Client: The target is an anti-anti-sigma factor from Glycomyces; the sequence may be only one domain of it.

Target sequence: MTADPTIGIWPLRIEECECHRDGLTVSGEIDLNGHDEWEHALRLATGRSAAVHLHLAELRFIDVRGVTLLVNIADGLSDGKRIVVHEAPPGLQRVMKVLWPEAGTAIAIEGER

Starting binder, 78 residues: MSREEIEEFIEELIETLAEEGNEDAREFLIDAYEEYRNNDRVSPEDLLDFLEILAKRRGDSRLQELYEEFLRRWEASQ

Every structure and every change in binding discussed here is computed by a model that scores predicted interfaces; nothing is measured.

The starting binder is the first baseline. The first mutant carries D40R and D46F. The binder's Asp40 is in a loop and touches nothing steady on the target. Its Asp46, on helix 3, sits against the target's Asp63, acid beside acid. Say what D40R with D46F does to the interaction with the target.

Consultant: It is predicted to tighten the interaction, by a large margin, so this mutant becomes the baseline. Phe46 now rests against the target's Phe61, Asp63 and Val64, while Arg40 still finds no steady contact. The likely reason is that an aromatic ring suits this partly greasy patch better than a negative charge facing Asp63. The two replacements come together, though, so Arg40's share is unknown.

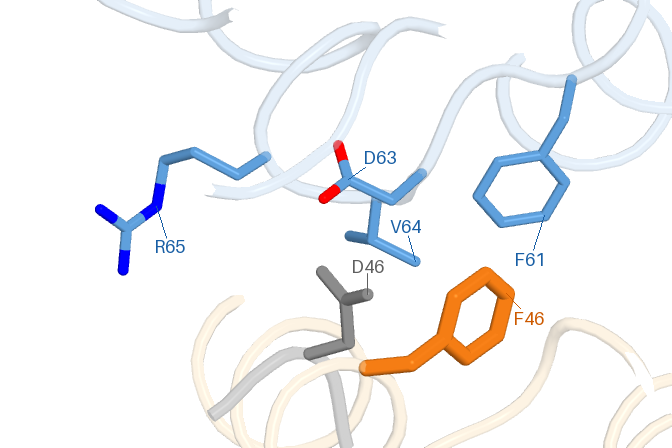
Close-up of D46F, with the old side chain in gray, the new one in orange and the target's Phe61, Asp63, Val64 and Arg65 in blue. These views use one predicted model apiece and draw its polar contacts as dashes; the description keeps to bonds found in a majority of the models.

Client: On that baseline, take D24E with F46N. The binder's Asp24, on helix 2, only grazes the target's Lys97 and Val98; Phe46 has the contacts you just described. We are deciding which designs to keep, so should this mutant bind worse than the baseline?

Consultant: Yes, much worse, by prediction, and the baseline stays. Yet the modelled contacts look respectable: Glu24 forms a salt bridge with the target's Lys97, and the side chain of Asn46 hydrogen-bonds to the backbone of Val64. One possible reason is that small, polar Asn46 cannot replace the packing of the ring, but the contacts don't explain so large a drop.

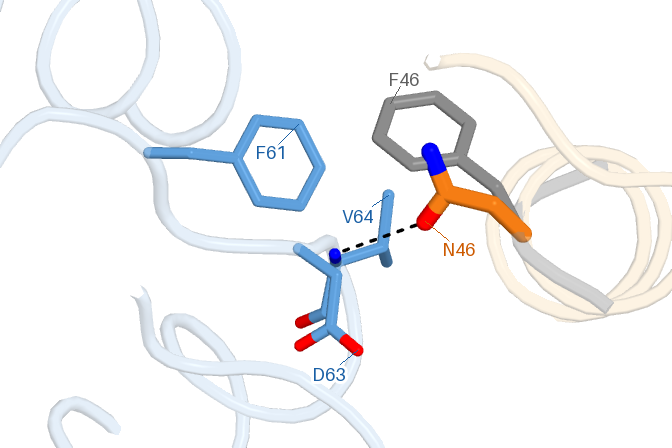
Close-up of F46N beside the target's Phe61, Asp63 and Val64.

Client: Next is D31N with F46A. The binder's Asp31, on helix 2, forms a salt bridge with the target's Arg94 and lies against it. Phe46 covers Phe61, Asp63 and Val64. Is binding gained or reduced?

Consultant: Reduced, and heavily, according to the model; the baseline is unchanged. The mutant's placement is too uncertain for its new contacts to be read. A fair inference is that asparagine gives up the charge that pairs with Arg94, while alanine gives up most of the ring's bulk. Nothing here separates the two losses.

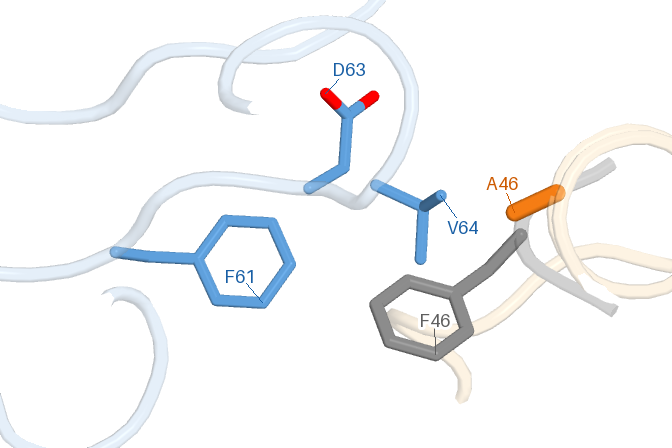
Close-up of F46A beside the target's Phe61, Asp63 and Val64.

Client: Now R41L with R57Q. The binder's Arg41, in a loop, pairs with the target's Glu29 and leans on Phe61. Its Arg57, on helix 3, forms a salt bridge with Glu102, lies against Trp100 and hydrogen-bonds to the backbone of Leu99. Can you tell me whether binding gets worse or better?

Consultant: Worse, most likely, and by a wide margin, so the baseline holds. The model settles on no reliable pose. Both replacements remove a positive charge that faces an acid on the target, which probably matters, though the share of each is open.

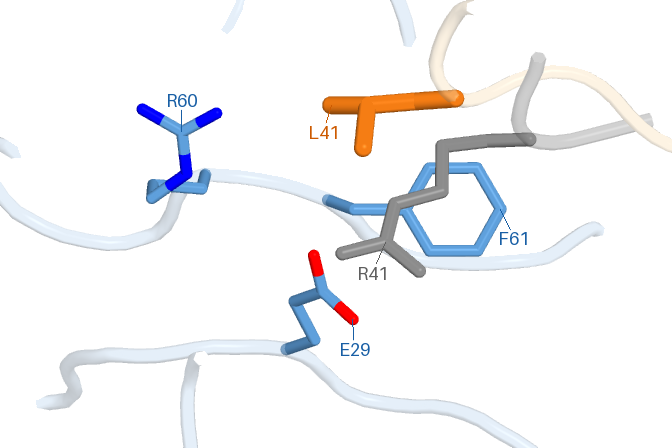
Close-up of R41L beside the target's Glu29, Arg60 and Phe61.

Client: I'm planning to introduce D24E again, this time with F28H. Asp24 grazes Lys97 and Val98. The binder's Phe28, on helix 2, sits against the target's Arg94, Val95 and Val98. What happens to binding?

Consultant: Binding is expected to decrease sharply, and the baseline stays. No dependable contacts can be read for either new side chain. Histidine is smaller and more polar than phenylalanine, so it probably suits the two valines less well. D24E keeps the negative charge, and its own effect can't be isolated.

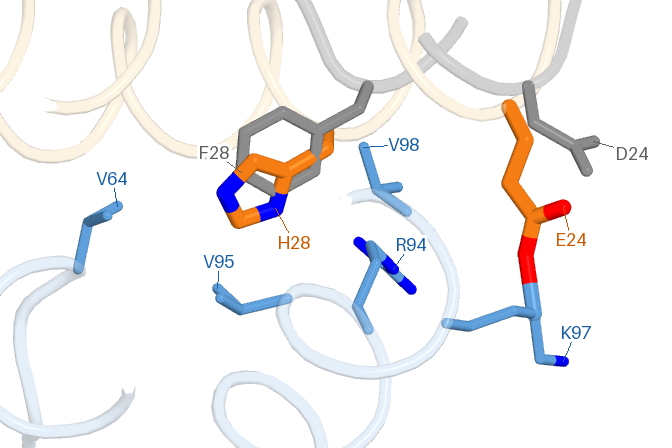
Close-up of F28H and D24E beside the target's Val64, Arg94, Val95, Lys97 and Val98.

Client: Consider R41E with F46N. Arg41 has its salt bridge with the target's Glu29 and its contact with Phe61; Phe46 has its packing on Phe61, Asp63 and Val64. Does the pair help or hurt?

Consultant: It hurts, by prediction, though less drastically than the mutants just before it. The baseline is kept. Glu41 has no steady contact, plausibly because it would set an acid near the target's Glu29. Asn46 still touches Asp63 and Val64 and hydrogen-bonds to the backbone of Val64, but it loses Phe61. A backbone hydrogen bond from the binder's Glu27 to Arg94 also disappears.

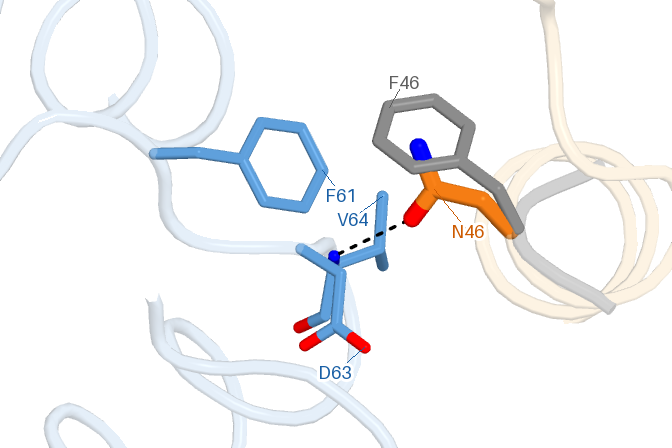
Close-up of F46N, from the mutant that also carries R41E, beside the target's Phe61, Asp63 and Val64.

Client: Then F28R with R41Q. Phe28 covers Arg94, Val95 and Val98, and Arg41 pairs with Glu29 while touching Phe61. Say what this does to the interaction.

Consultant: It loosens the interaction greatly in the model's estimate, and the baseline stands. The pose is not trustworthy, so any new contacts are unknown. The likely trouble at position 28 is a positive charge placed near the target's Arg94, where a neutral ring had been. Gln41 also lacks the charge to pair with Glu29, so blame can't be assigned to one site.

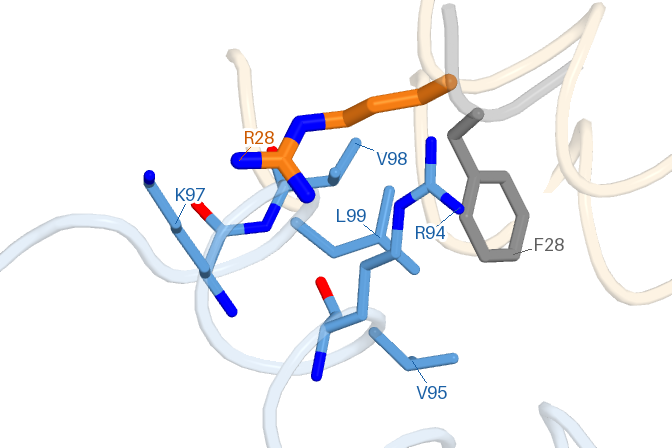
Close-up of F28R, laid onto the earlier design's pose, beside the target's Arg94, Val95, Lys97, Val98 and Leu99.

Client: A greasier pair: F28M with F46L. The two phenylalanines hold the same contacts as before, Phe28 on Arg94, Val95 and Val98, Phe46 on Phe61, Asp63 and Val64. May I ask whether this mutant should bind worse than the baseline?

Consultant: Yes, far worse, as predicted, so the baseline remains. The model gives no firm position for either new side chain. Both replacements stay hydrophobic but lose the aromatic ring, which suggests that greasiness alone is not enough. Which ring matters more is not shown.

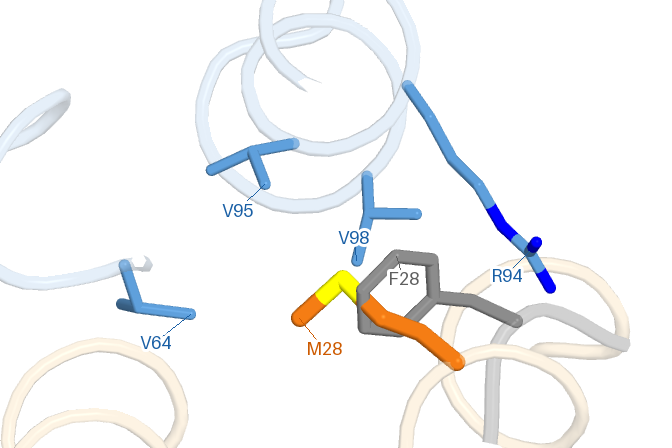
Close-up of F28M beside the target's Val64, Arg94, Val95 and Val98.

Client: F46N returns, now with R58K. The side chain of the binder's Arg58, on helix 3, hydrogen-bonds to the backbone of the target's Val98. Phe46 is packed as before. Is binding gained or reduced?

Consultant: Reduced, the model suggests, by a clear but not extreme amount; the baseline is retained. Asn46 keeps Asp63 and Val64, adds a hydrogen bond to Val64's backbone and loses Phe61. Lys58 keeps the positive charge but makes no steady contact. The backbone bond from Glu27 to Arg94 is lost too. Less packing at position 46 is a reasonable partial explanation.

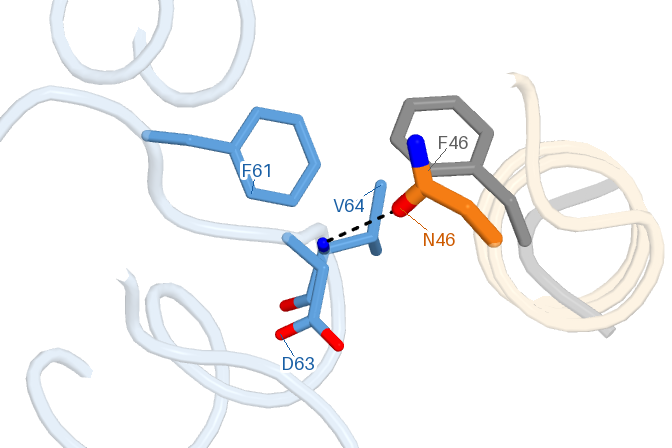
Close-up of F46N, from the mutant that also carries R58K, beside the target's Phe61, Asp63 and Val64.

Client: What about A25V with F50Y? The binder's Ala25, on helix 2, just brushes the target's Val98. Its Phe50, on helix 3, lies against Val98 and Leu99. Can you tell me whether binding gets worse or better?

Consultant: Worse, most likely, by a plain margin, and the baseline stays. Val25 still only brushes Val98, and Tyr50 keeps both of its neighbours. The changes lie elsewhere: the binder's Glu52 gains a salt bridge with the target's Arg65, but contacts from Glu27, Asp49 and Arg58 are lost. Tyrosine's added polar hydroxyl may sit poorly in a greasy spot, but that is only a guess.

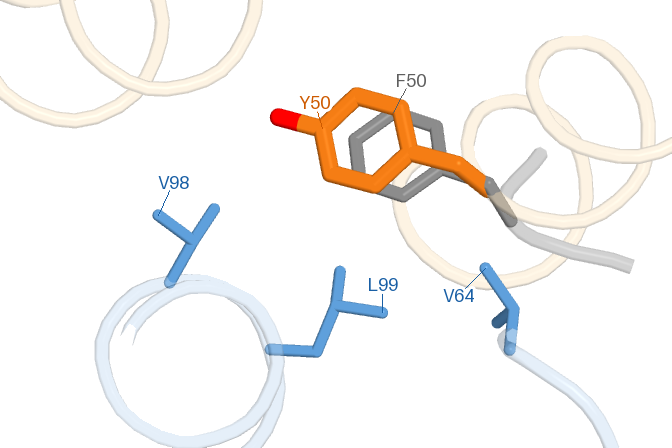
Close-up of F50Y beside the target's Val64, Val98 and Leu99.

Client: I'm planning to introduce D24H and D31N. Asp24 has only light contact with Lys97 and Val98, while Asp31 has its salt bridge with Arg94. What happens to binding?

Consultant: Binding is predicted to fall steeply, leaving the baseline in place. The mutant has no reliable pose to interpret. Both replacements remove a negative charge from a side of the binder that faces the target's Lys97 and Arg94, which is the probable problem. The two effects remain tangled.

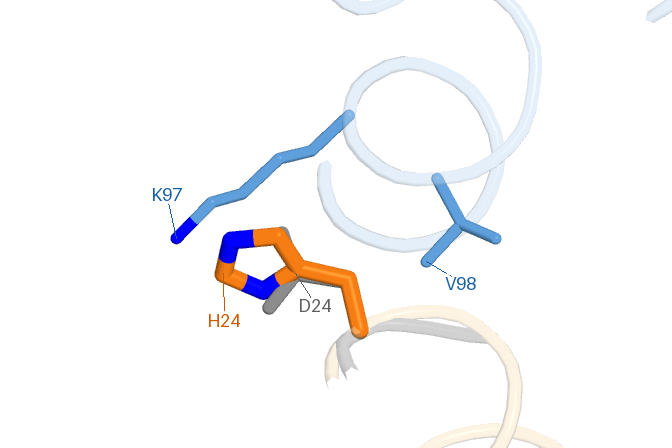
Close-up of D24H, laid onto the earlier design's pose, beside the target's Lys97 and Val98.

Client: Try A25G with R57W. Ala25 brushes Val98. Arg57 pairs with Glu102, rests on Trp100 and hydrogen-bonds to Leu99's backbone. Does it help or hurt?

Consultant: It hurts badly, by the model's reckoning, and the baseline is unchanged. The new contacts can't be read with any confidence. Tryptophan could in principle stack near Trp100, but it has no charge to offer Glu102, and that loss is a likely factor. Glycine at position 25 may contribute as well.

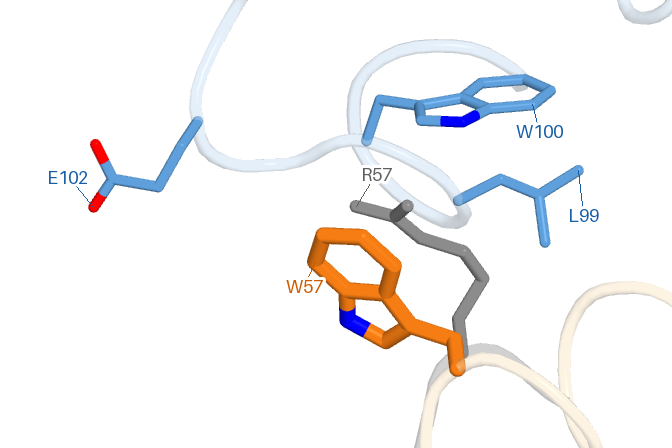
Close-up of R57W beside the target's Leu99, Trp100 and Glu102.

Client: Now F28V with R58L. Phe28 sits on Arg94, Val95 and Val98; Arg58 hydrogen-bonds to the backbone of Val98. Say what this does to the interaction.

Consultant: It is expected to loosen the interaction severely, so the baseline stays. Val28 still touches Val95 and Val98 but not Arg94, and Leu58 has no steady contact. The whole pose shifts: Phe46 loses Phe61 and Asp63, and Phe50 loses Val98. Valine is much smaller than phenylalanine, which may leave the helix poorly anchored, though R58L could share the blame.

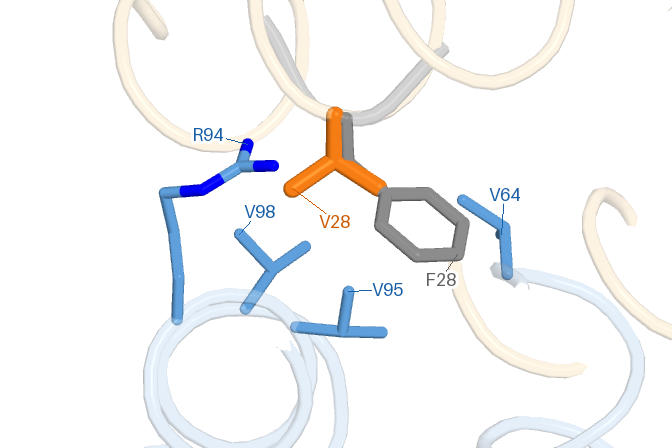
Close-up of F28V, with the old binder laid onto the new pose, beside the target's Val64, Arg94, Val95 and Val98.

Client: Next, D31M with D49G. Asp31 pairs with Arg94. The binder's Asp49, on helix 3, lies against the target's Val64. Should this mutant bind worse than the baseline?

Consultant: Yes, much worse by prediction, and the baseline is kept. Neither new residue has a dependable position. Methionine cannot form the salt bridge with Arg94, and that is the simplest inference. Glycine also removes the side chain at position 49, so the cause isn't isolated.

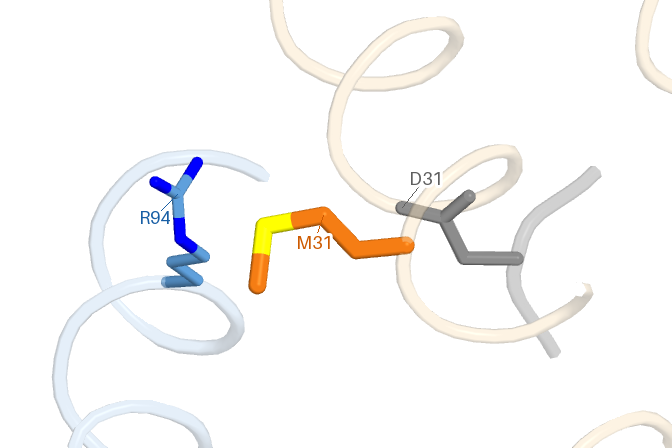
Close-up of D31M beside the target's Arg94.

Client: Consider L17M with I53V. The binder's Leu17, on helix 1, has no steady target contact. Its Ile53, on helix 3, rests against the target's Leu99 and Trp100. Is binding gained or reduced?

Consultant: Gained, the model predicts, by a plain margin, and this mutant becomes the new baseline. Val53 keeps Leu99 and Trp100, and Met17 still touches nothing steady. The hydrogen bond from Arg58 to Val98's backbone is actually lost. The contacts therefore don't explain the gain; they show only that a slightly smaller greasy side chain is tolerated at position 53 in this pairing.

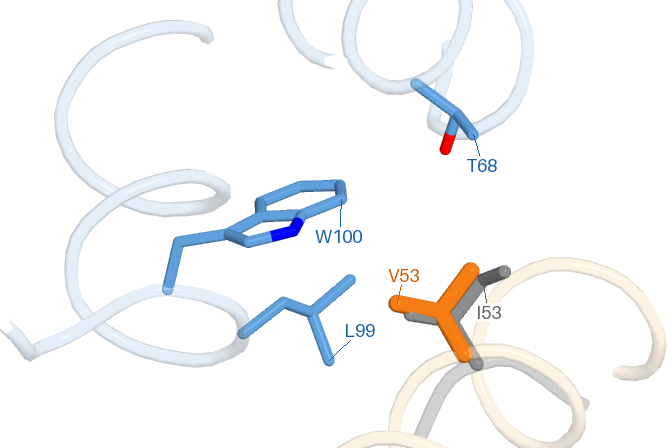
Close-up of I53V beside the target's Thr68, Leu99 and Trp100.

Client: On this new baseline, take D24E with D31R. Asp24 now forms a salt bridge with the target's Lys97, and Asp31 has both its salt bridge and its packing on Arg94. Can you tell me whether binding gets worse or better?

Consultant: Worse, most likely, by a clear margin, so the baseline holds. Glu24 keeps the salt bridge and adds packing on Lys97. Arg31 still lies against Arg94, but with like charges close together, which is the likely cost. Arg57 regains its bond to Leu99's backbone, while Glu27 loses its backbone bond to Arg94.

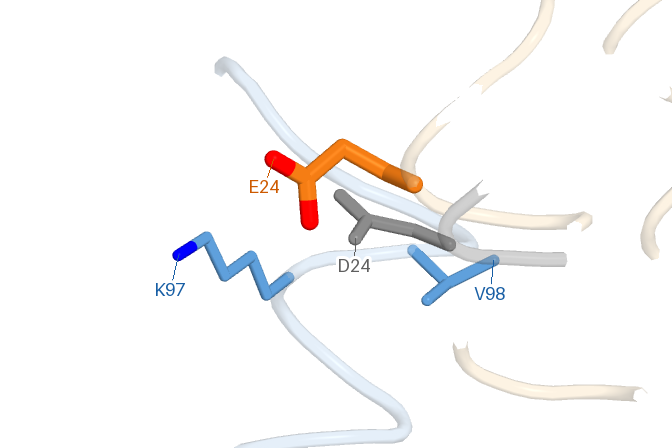
Close-up of D24E beside the target's Lys97 and Val98.

Client: I'm planning to introduce F28E with F46N. Phe28 sits on Arg94, Val95 and Val98; Phe46, in this baseline, on Asp63 and Val64. What happens to binding?

Consultant: Binding is predicted to drop sharply, and the baseline stays. No pose is firm enough to show new contacts. Glutamate puts a charge where a ring had covered two valines, and asparagine again trades a ring for a small polar group. Either could be responsible.

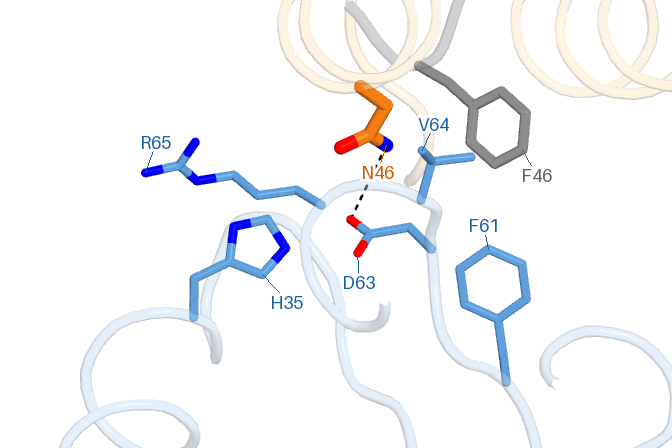
Close-up of F46N, from the mutant that also carries F28E, beside the target's His35, Phe61, Asp63, Val64 and Arg65.

Client: Which design stands as the overall best?

Consultant: The one carrying L17M, D40R, D46F and I53V, predicted to bind far better than the starting binder.

Final binder: MSREEIEEFIEELIETMAEEGNEDAREFLIDAYEEYRNNRRVSPEFLLDFLEVLAKRRGDSRLQELYEEFLRRWEASQ

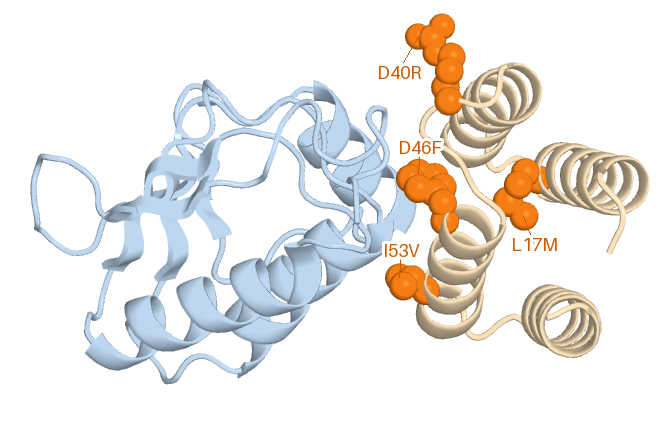
The whole final complex, with the target in pale blue, the binder in pale orange and the side chains that differ from the start as orange spheres.

Client: So what does this target want from a binder?

Consultant: The predictions favor a greasy core ringed by matched charges. In the core, the binder's Phe28 covers the target's Val95 and Val98, and Phe46 covers Val64. Every replacement tried at either site loses, whether polar, charged or simply smaller, so large aromatic side chains look best there. Each was tried alongside another change, so the cost of any single one is uncertain. Phe50 also belongs to this core, with F50Y doubtful, and position 53 accepts valine against Leu99 and Trp100.

Around the core, the predictions favor acids at binder positions 24 and 31, facing the target's Lys97 and Arg94, and arginines at 41 and 57, facing Glu29 and Glu102. Avoid neutral or opposite charges at 31 and 41, and neutral side chains at 57. At 24, keep aspartate: glutamate can hold the salt bridge, but all its mutants lose, for reasons that remain unclear. Asp49, which pairs with Arg65, is also worth keeping.

Arg58 is less certain. Both mutants that change it lose, yet the best design does without its hydrogen bond. Above all, avoid an acid at 46, beside the target's Asp63.